User: The target is a PadR family transcriptional regulator from unclassified Theionarchaea.

Target sequence: MRNEETGGDPKFEKNLISGIISLILLAITEKSKEPLYGYRIWKEMEARENGKVSLKQGTIYPVLRTLQKEGLLESEIRASESGPARKYYWITAKGKGTLKIWKESWYNTRDFVESILGGETHE

Starting nanobody, numbered sequentially rather than by an antibody scheme: QVQLVESGGGSVQAGGSLRLSCAASGNTDDIQTMGWFRQGPGKEREGVASILLDDRYTYYTDSVKGRFTISQDNAKNTIYLQMNSLKPEDTAMYFCAGSNEEYVAVGKASDYDYWGRGTQVTVSS

In silico complex, binder last:
């Protein structure tokens, strides 16, 4: 569990999530049929971890920009007459193809890790 | 954690120029947007200019367009406001502000998470 019995290791958990954050953010944008701004993307991630995501909101922006630079996301600045303009992101066709490959890599990695840890049952 | 420190304020005659600086320190990776606000005597704080740091996209309120230029120096985590053709109505306390979100318009003060203490600009006629 988290830290309550001295059991959590926040540094290890942060490193683990950081290694897969690109997959997570790309998947969130793919599931949405509408462009999303960074705060909404972060809230979608937070909601799925019961509001206990250890990553700060600010950590997602460099990753989003990298995904854009690599052509997996596109972005647009939308001006509003009554509110702040924001930068919105959406997944590209290349991004959808890449996500499919990354999902398979994730499942293979999960199975590999479980095969090493698999002397124990975690049902 | 994030600190914003303004400098460069002062007194100048109408038609003159000043350059304000705002240096960010601490957890500066949290800052996506920076901007300048000002508050004149008896007035509400109003947005002046903003910059989306990574994209370098800038926005200006109408009263300063063509006279003021916002810019940044990524190496020093610093933004600037070059103020030319200053008018007495530009007299105000100028505040640097930062946001965790990717805003491109100055917006409302409530959209910003971090604030400097301000630097006074006085333009005499």
């Amino acid at each position: 569990m988290r830290n309550e019995e001295t059991g959590g290791d926040p540094k290890f958990e942060k490193n683990l999530i950081s290694g897969i954050i690109s997959l997570i953010l790309l998947a969130i944008t793919e599931k949405s049929k509408e462009p999303l701004y960074g705060y909404r993307i972060w809230k979608e991630m937070e909601a799925r971890e019961n509001g206990k995501v250890s990553l700060k909101q600010g950590t997602i922006y460099p990753v989003l920009r990298t995904l854009q630079k690599e052509g997996l996301l596109e972005s647009e600045i939308r001006a509003s007459e009554s509110g702040p303009a924001r930068k919105y992101y959406w997944i590209t066709a290349k991004g959808k193809g890449t996500l499919k490959i990354w999902k398979e890599s994730w499942y293979n990695t999960r199975d590999f890790v479980e095969s090493i840890l698999g002397g124990e049952t975690h049902e | 954690q994030v600190q914003l420190v303004e400098s460069g304020g002062g007194s100048v005659q109408a038609g003159g120029s000043l350059r304000l600086s705002c240096a960010a320190s601490g957890n500066t990776d949290d800052i996506q947007t920076m901007g300048w606000f000002r508050q004149g005597p008896g007035k509400e704080r109003e947005g002046v200019a903003s910059i989306l740091l990574d994209d370098r996209y800038t926005y200006y309120t109408d009263s300063v367009k063509g006279r003021f230029t916002i810019s940044q120096d990524n190496a020093k985590n610093t933004i600037y406001l070059q103020m030319n053709s200053l008018k007495p109505e530009d007299t105000a306390m100028y505040f640097c502000a930062g946001s965790n979100e990717e805003y491109v318009a100055v917006g409302k003060a409530s959209d910003y998470d971090y604030w400097g203490r301000g630097t006074q600009v006085t333009v005499s006629s």

Reply: Every structure and outcome here is computed, with nothing measured in a lab.

User: In the first round, is E101R/A105M likely to hurt the interaction with the target?

Reply: Yes, it is predicted to hurt badly. In the binder's CDR3 loop, E101 rests against target Y39 and forms a salt bridge with target R86, while A105 only grazes target A85. The variant has no reliable placement. An arginine facing R86 may be repelled, though the bulkier methionine could also contribute.

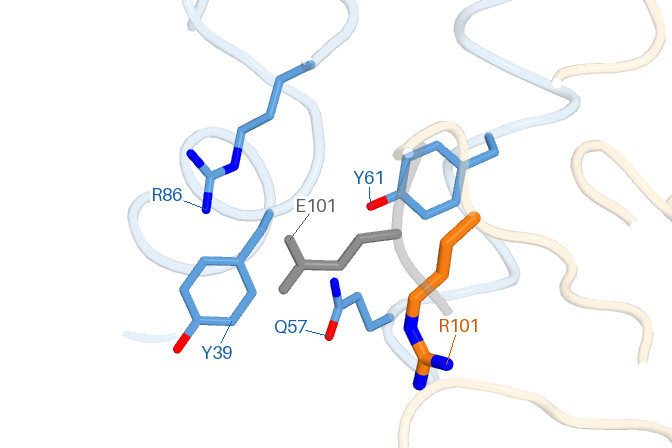
E101R is shown near target Y39, Q57, Y61 and R86, with the old side chain gray, the new one orange and target residues blue. Dashes in these pictures mark polar contacts in a single prediction; only those that persist from model to model count as bonds in the text.

User: What is the expected binding outcome of D54W/Y57S/D111E?

Reply: Probably diminished binding, so the starting design remains the parent sequence. Binder D54 pairs with the charge of target R65, Y57 lies against target I77, and D111 against target P84. The new contacts are uncertain. Added bulk at 54, a missing ring at 57 or a longer acid at 111 could each be responsible.

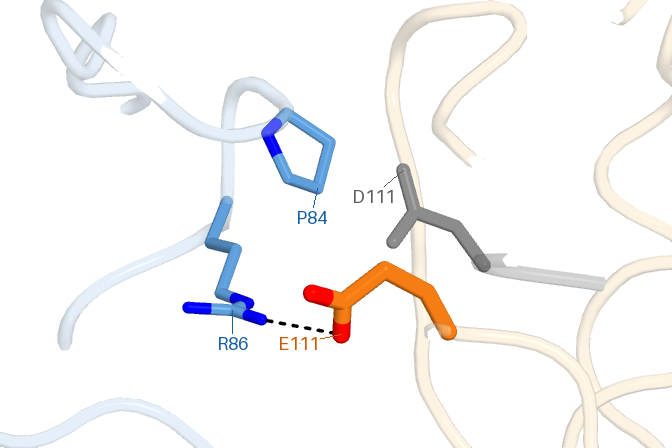
D111E is shown with target P84 and R86.

User: True or false: D30T/Y103L/D111S would cost the binder some of its binding.

Reply: True, some binding is predicted to be lost. Binder Y103 covers target P84 and R86, D111 also meets that proline, and D30 just reaches target K56. Smaller side chains might leave P84 less covered, but the variant's position is unresolved and no single swap can be blamed.

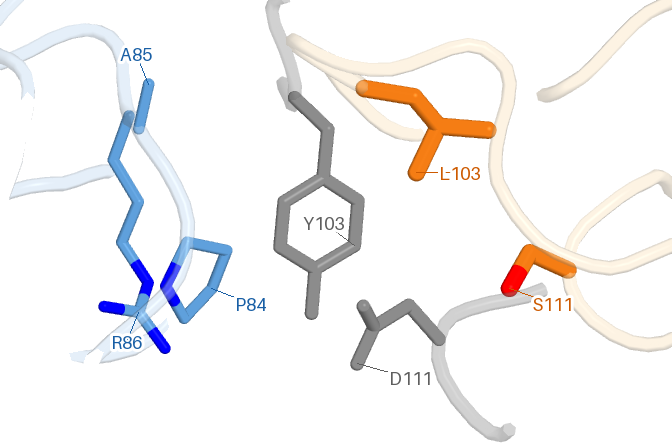
Y103L and D111S are shown with target P84, A85 and R86.

User: Does L52H/E102Y/A105V gain or lose affinity compared with the parent sequence?

Reply: It loses a great deal of predicted affinity. Binder L52 and A105 make only glancing contacts, but E102 nestles among target Y61, K87 and Y89. It also forms a salt bridge with target R65 and hydrogen bonds to Y89 and, backbone to backbone, to K87. No dependable complex emerges for the variant. A bulky, neutral tyrosine cannot keep that salt bridge, making it the likeliest of the three causes.

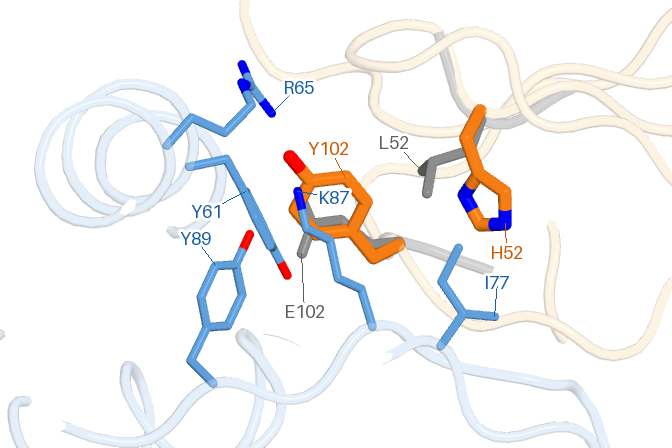
E102Y and L52H are laid onto the earlier design's pose beside target Y61, R65, I77, K87 and Y89.

User: Estimate whether D54S/V106A improves, impairs or maintains binding.

Reply: It improves predicted binding, and both swaps enter the parent sequence. In CDR2, S54 still lies against target R65 but gives up the salt bridge. Binder position 106 has no lasting contact before or after. Binder L52 settles against target K87, while E101 loses its packing with target Y39, and V104 with target I77 and A85. These contacts don't explain the gain, but they suggest the charge at 54 is dispensable.

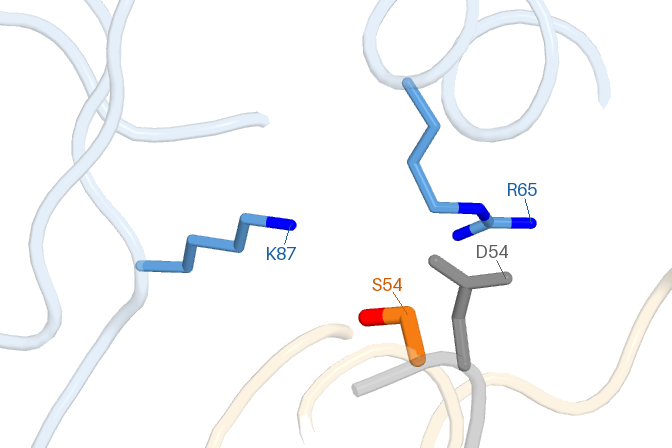
D54S is shown with target R65 and K87.

User: Can I order D55G without worrying about losing binding?

Reply: No, binding is expected to drop. Binder D55 touches target I77 and K87, forming a salt bridge with the lysine, and glycine keeps none of this. Binder L52 also slips off K87, although E101 regains target Y39. This lone swap suggests the acidic side chain matters, and glycine may loosen the loop as well.

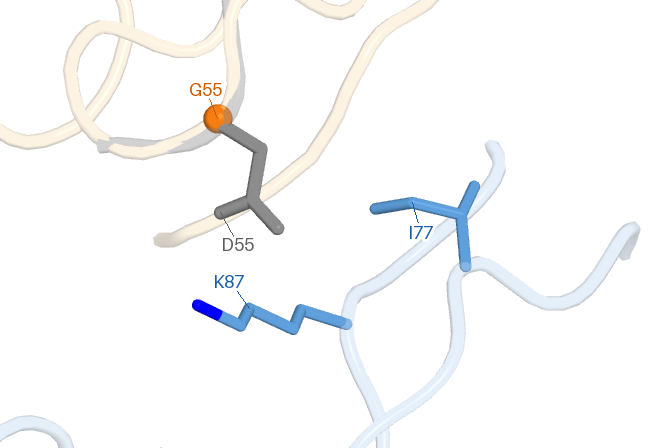
D55G is shown with target I77 and K87.

User: Is S54T/Y57D likely to hurt the interaction?

Reply: Yes, the predicted damage is large. Binder S54 sits against target R65 and Y57 against target I77, while the variant cannot be placed with confidence. A charged aspartate is a poor substitute for an aromatic ring beside hydrophobic isoleucine. That reading fits the earlier loss involving Y57S, though neither round isolates position 57.

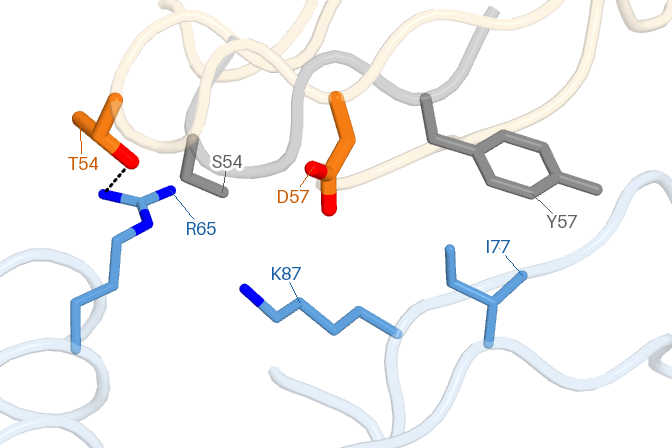
S54T and Y57D are shown with target R65, I77 and K87.

User: What is the expected outcome of L52K/S54Y/E101K?

Reply: Sharply diminished binding is predicted. Binder L52 leans on target I77 and K87, S54 meets target R65, and E101 pairs with target R86. The variant's contacts are unknown, but its lysines would bring positive charge toward an already positive surface, echoing E101R. Tyrosine might also crowd position 54.

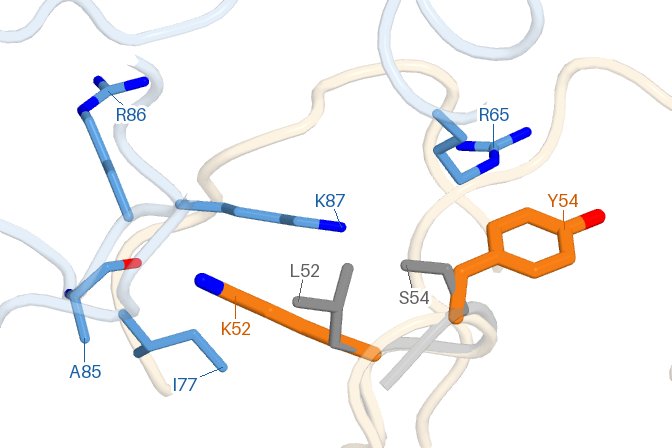
S54Y and L52K are laid onto the earlier design's pose beside target R65, I77, A85, R86 and K87.

User: True or false: E102I would cost the binder some binding.

Reply: True, and the computed loss is large, leaving no trustworthy bound arrangement. Isoleucine is hydrophobic, which might seem to suit target Y61 and Y89, but it cannot reproduce glutamate's salt bridge to target R65 or hydrogen bond to Y89. As the only swap, it points to binder E102 as a polar anchor.

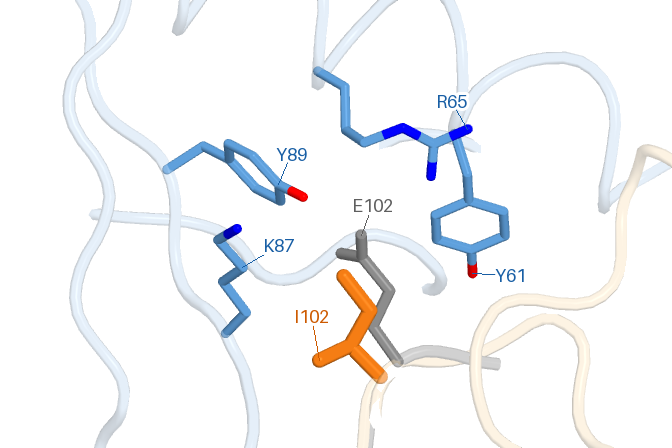
E102I is shown with target Y61, R65, K87 and Y89.

User: Explain whether S54N/V104W gains or loses affinity against the parent sequence.

Reply: It loses modelled affinity heavily. Binder N54 still meets target R65, as serine does. However, the backbone hydrogen bond between binder V104 and target A85 disappears, with W104 merely brushing that alanine, and binder L52 loses its packing with target K87. The large ring may keep the backbones apart, though asparagine could share the blame.

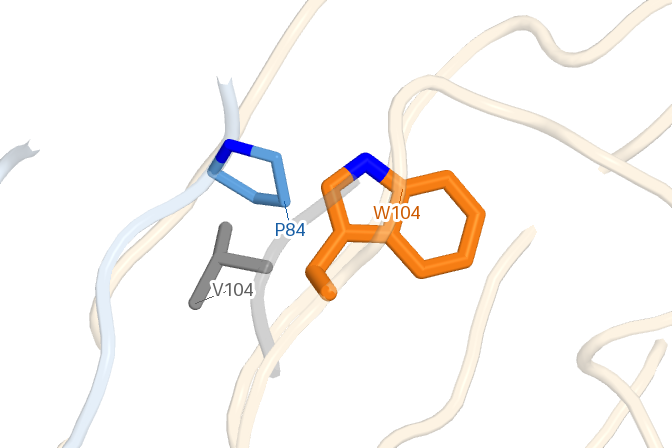
V104W is shown near target P84, with the old binder laid onto the new pose.

User: Estimate whether D29F/Y103L improves, impairs or maintains binding.

Reply: Predicted binding improves, and both swaps join the parent sequence. In CDR1, D29 has no stable partner, whereas F29 lies across target G58, T59 and P62. Glycine's lack of a side chain can let a ring sit close to a helix. Binder L103 keeps tyrosine's contacts with target P84 and R86. Packing also returns between binder E101 and target Y39, and between binder V104 and target I77 and A85. The new aromatic contact is a plausible cause, but neither swap is tested alone.

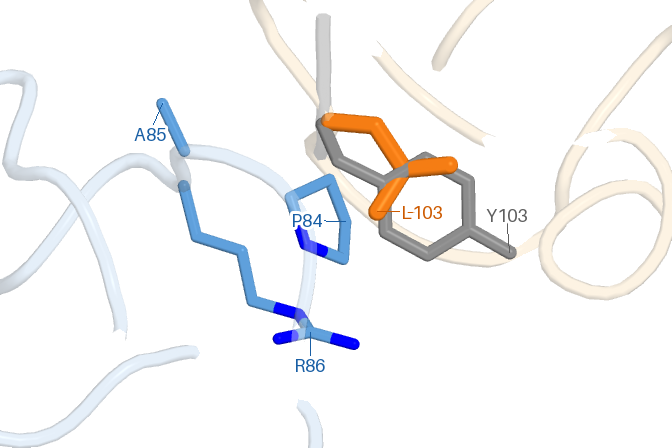
Y103L is shown with target P84, A85 and R86.

User: Can I order A105G/G107W/K108R without risking binding?

Reply: Going by the prediction, yes: binding should improve, and all three carry forward. Binder position 105 shifts from grazing target A85 to grazing P84, position 107 loses its faint touch on that proline, and R108 just reaches target S82 and G83, where lysine has no regular contact. Such light contacts leave the gain unexplained, though CDR3 may change shape.

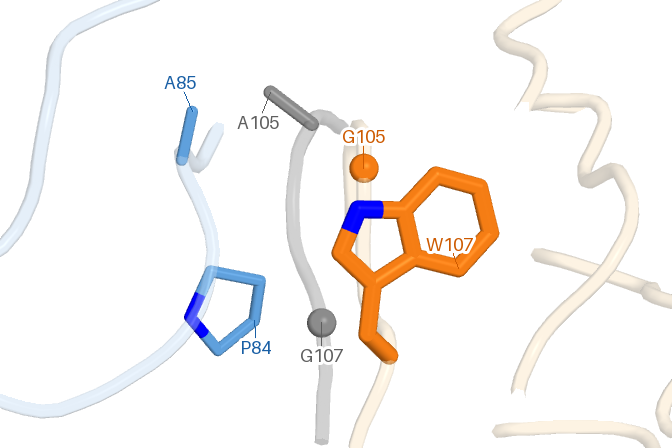
A105G and G107W are shown with target P84 and A85.

User: Is W107L likely to hurt the interaction?

Reply: No, it is predicted to help, so L107 enters the parent sequence. Neither tryptophan nor leucine stays in contact with the target here. Any benefit is presumably indirect, perhaps through how the binder's own loop accommodates leucine.

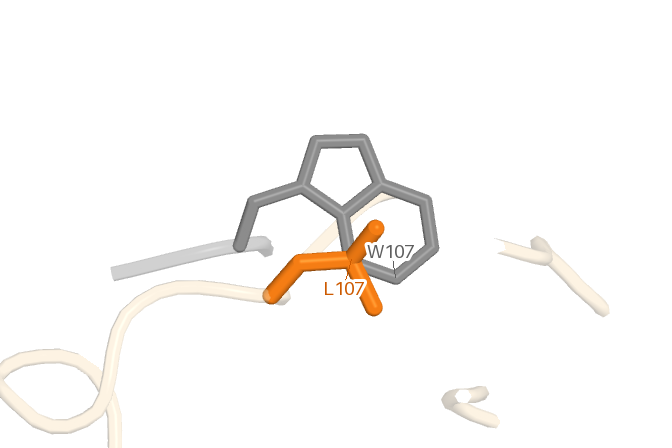
W107L is shown with no target residue close enough to be drawn.

User: What outcome is expected for N100S/A109P?

Reply: Predicted binding is about unchanged, and the parent sequence stays as it is. Binder position 100 skims target Q57 and Y61 as either asparagine or serine, and position 109 has no persistent contact either way. Both appear peripheral enough to tolerate these swaps.

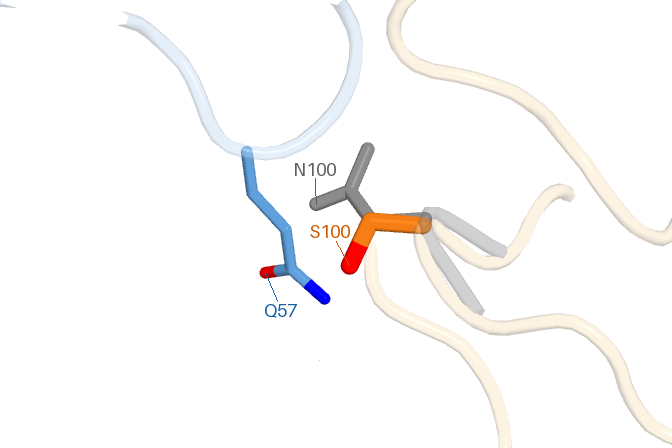
N100S is shown with target Q57.

User: True or false: F29Q/V104L/D111M would cost the binder some binding.

Reply: True, predicted binding falls steeply. Binder F29 covers target G58 and T59, but Q29 scarcely reaches G58. Binder L104 keeps valine's contact with target I77 and backbone bond to target A85, and adds packing on that alanine. Binder M111 meets target P84 as aspartate does, although binder A106 loses the contact it now has with P84. Losing the ring at 29 seems the clearest explanation, without excluding the other swaps.

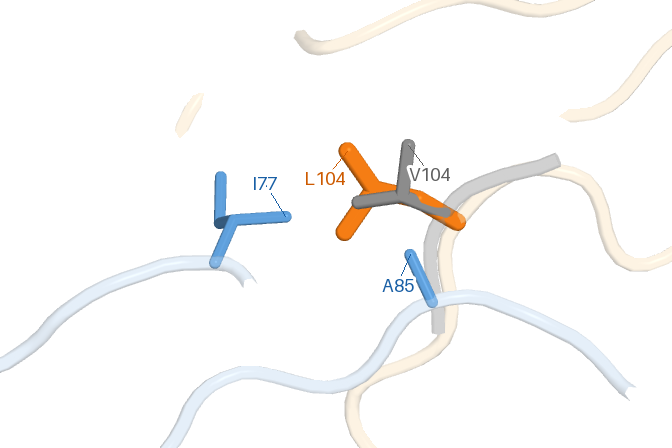
V104L is shown with target I77 and A85.

User: Does E102Y/L103F/V104R gain or lose affinity compared with the parent sequence?

Reply: It loses much of its expected affinity, and no credible pose remains. The swaps remove binder E102's charge pairing with target R65, enlarge L103 beside target P84 and R86, and put a positive charge where V104 meets hydrophobic target I77. Given E102I, losing the glutamate may be enough, but the effects cannot be separated.

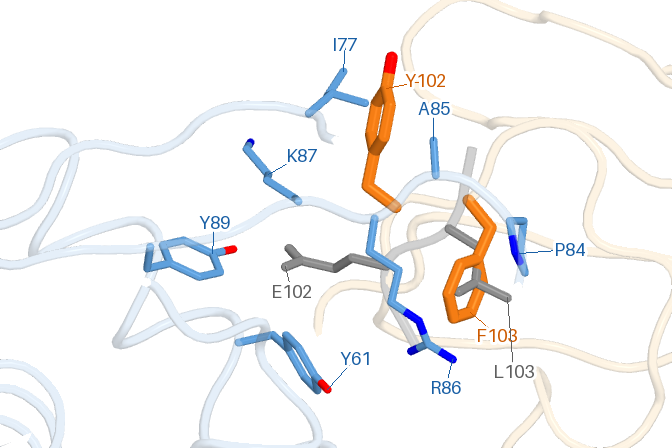
E102Y and L103F are shown with target Y61, I77, P84, A85, R86, K87 and Y89.

User: Which design is best overall, and what does this target want from a binder?

Reply: The best carries D29F/D54S/Y103L/A105G/V106A/G107L/K108R. It is predicted to bind far better than the start, with a confidently modelled interface.

Its sequence is: QVQLVESGGGSVQAGGSLRLSCAASGNTFDIQTMGWFRQGPGKEREGVASILLSDRYTYYTDSVKGRFTISQDNAKNTIYLQMNSLKPEDTAMYFCAGSNEELVGALRASDYDYWGRGTQVTVSS

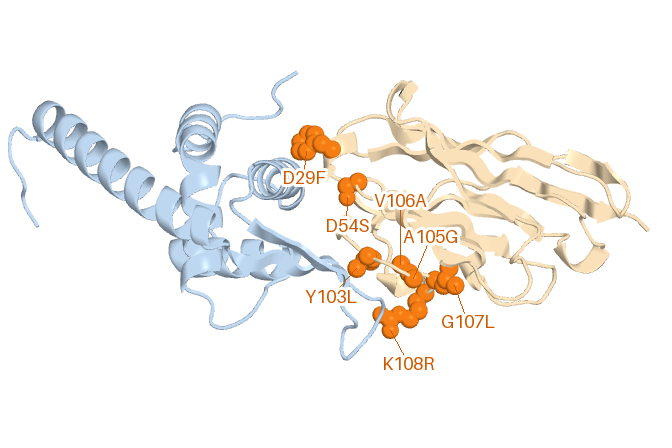
The whole final complex is shown with the target pale blue, the binder pale orange and side chains that differ from the start as orange spheres.

The predictions favor acidic binder residues facing the target's positive charges: E102 with R65, D55 with K87, and E101 with R86. Single swaps support the first two, especially E102, which also sits among target Y61, K87 and Y89 and hydrogen bonds to Y89. Binder Q32, never varied, adds packing on target Y61 and a hydrogen bond to R65, while a small serine suffices at 54.

Around these charges, they favor an aromatic ring at binder 29 over target G58 and T59, a hydrophobic residue at 103 against target P84 and R86, and a compact valine at 104 that meets target I77 and bonds to the backbone of A85. Binder A106 and D111 flank target P84, and R108 rests on target G83. Leucine is preferred to tryptophan at 107, despite making no lasting contact.

The predictions argue most directly against replacing binder E102 or D55. On evidence from combined swaps, they also disfavor positive charge at 52, 101 or 104, very bulky side chains at 54 or 104, and removing the rings at 29 or 57.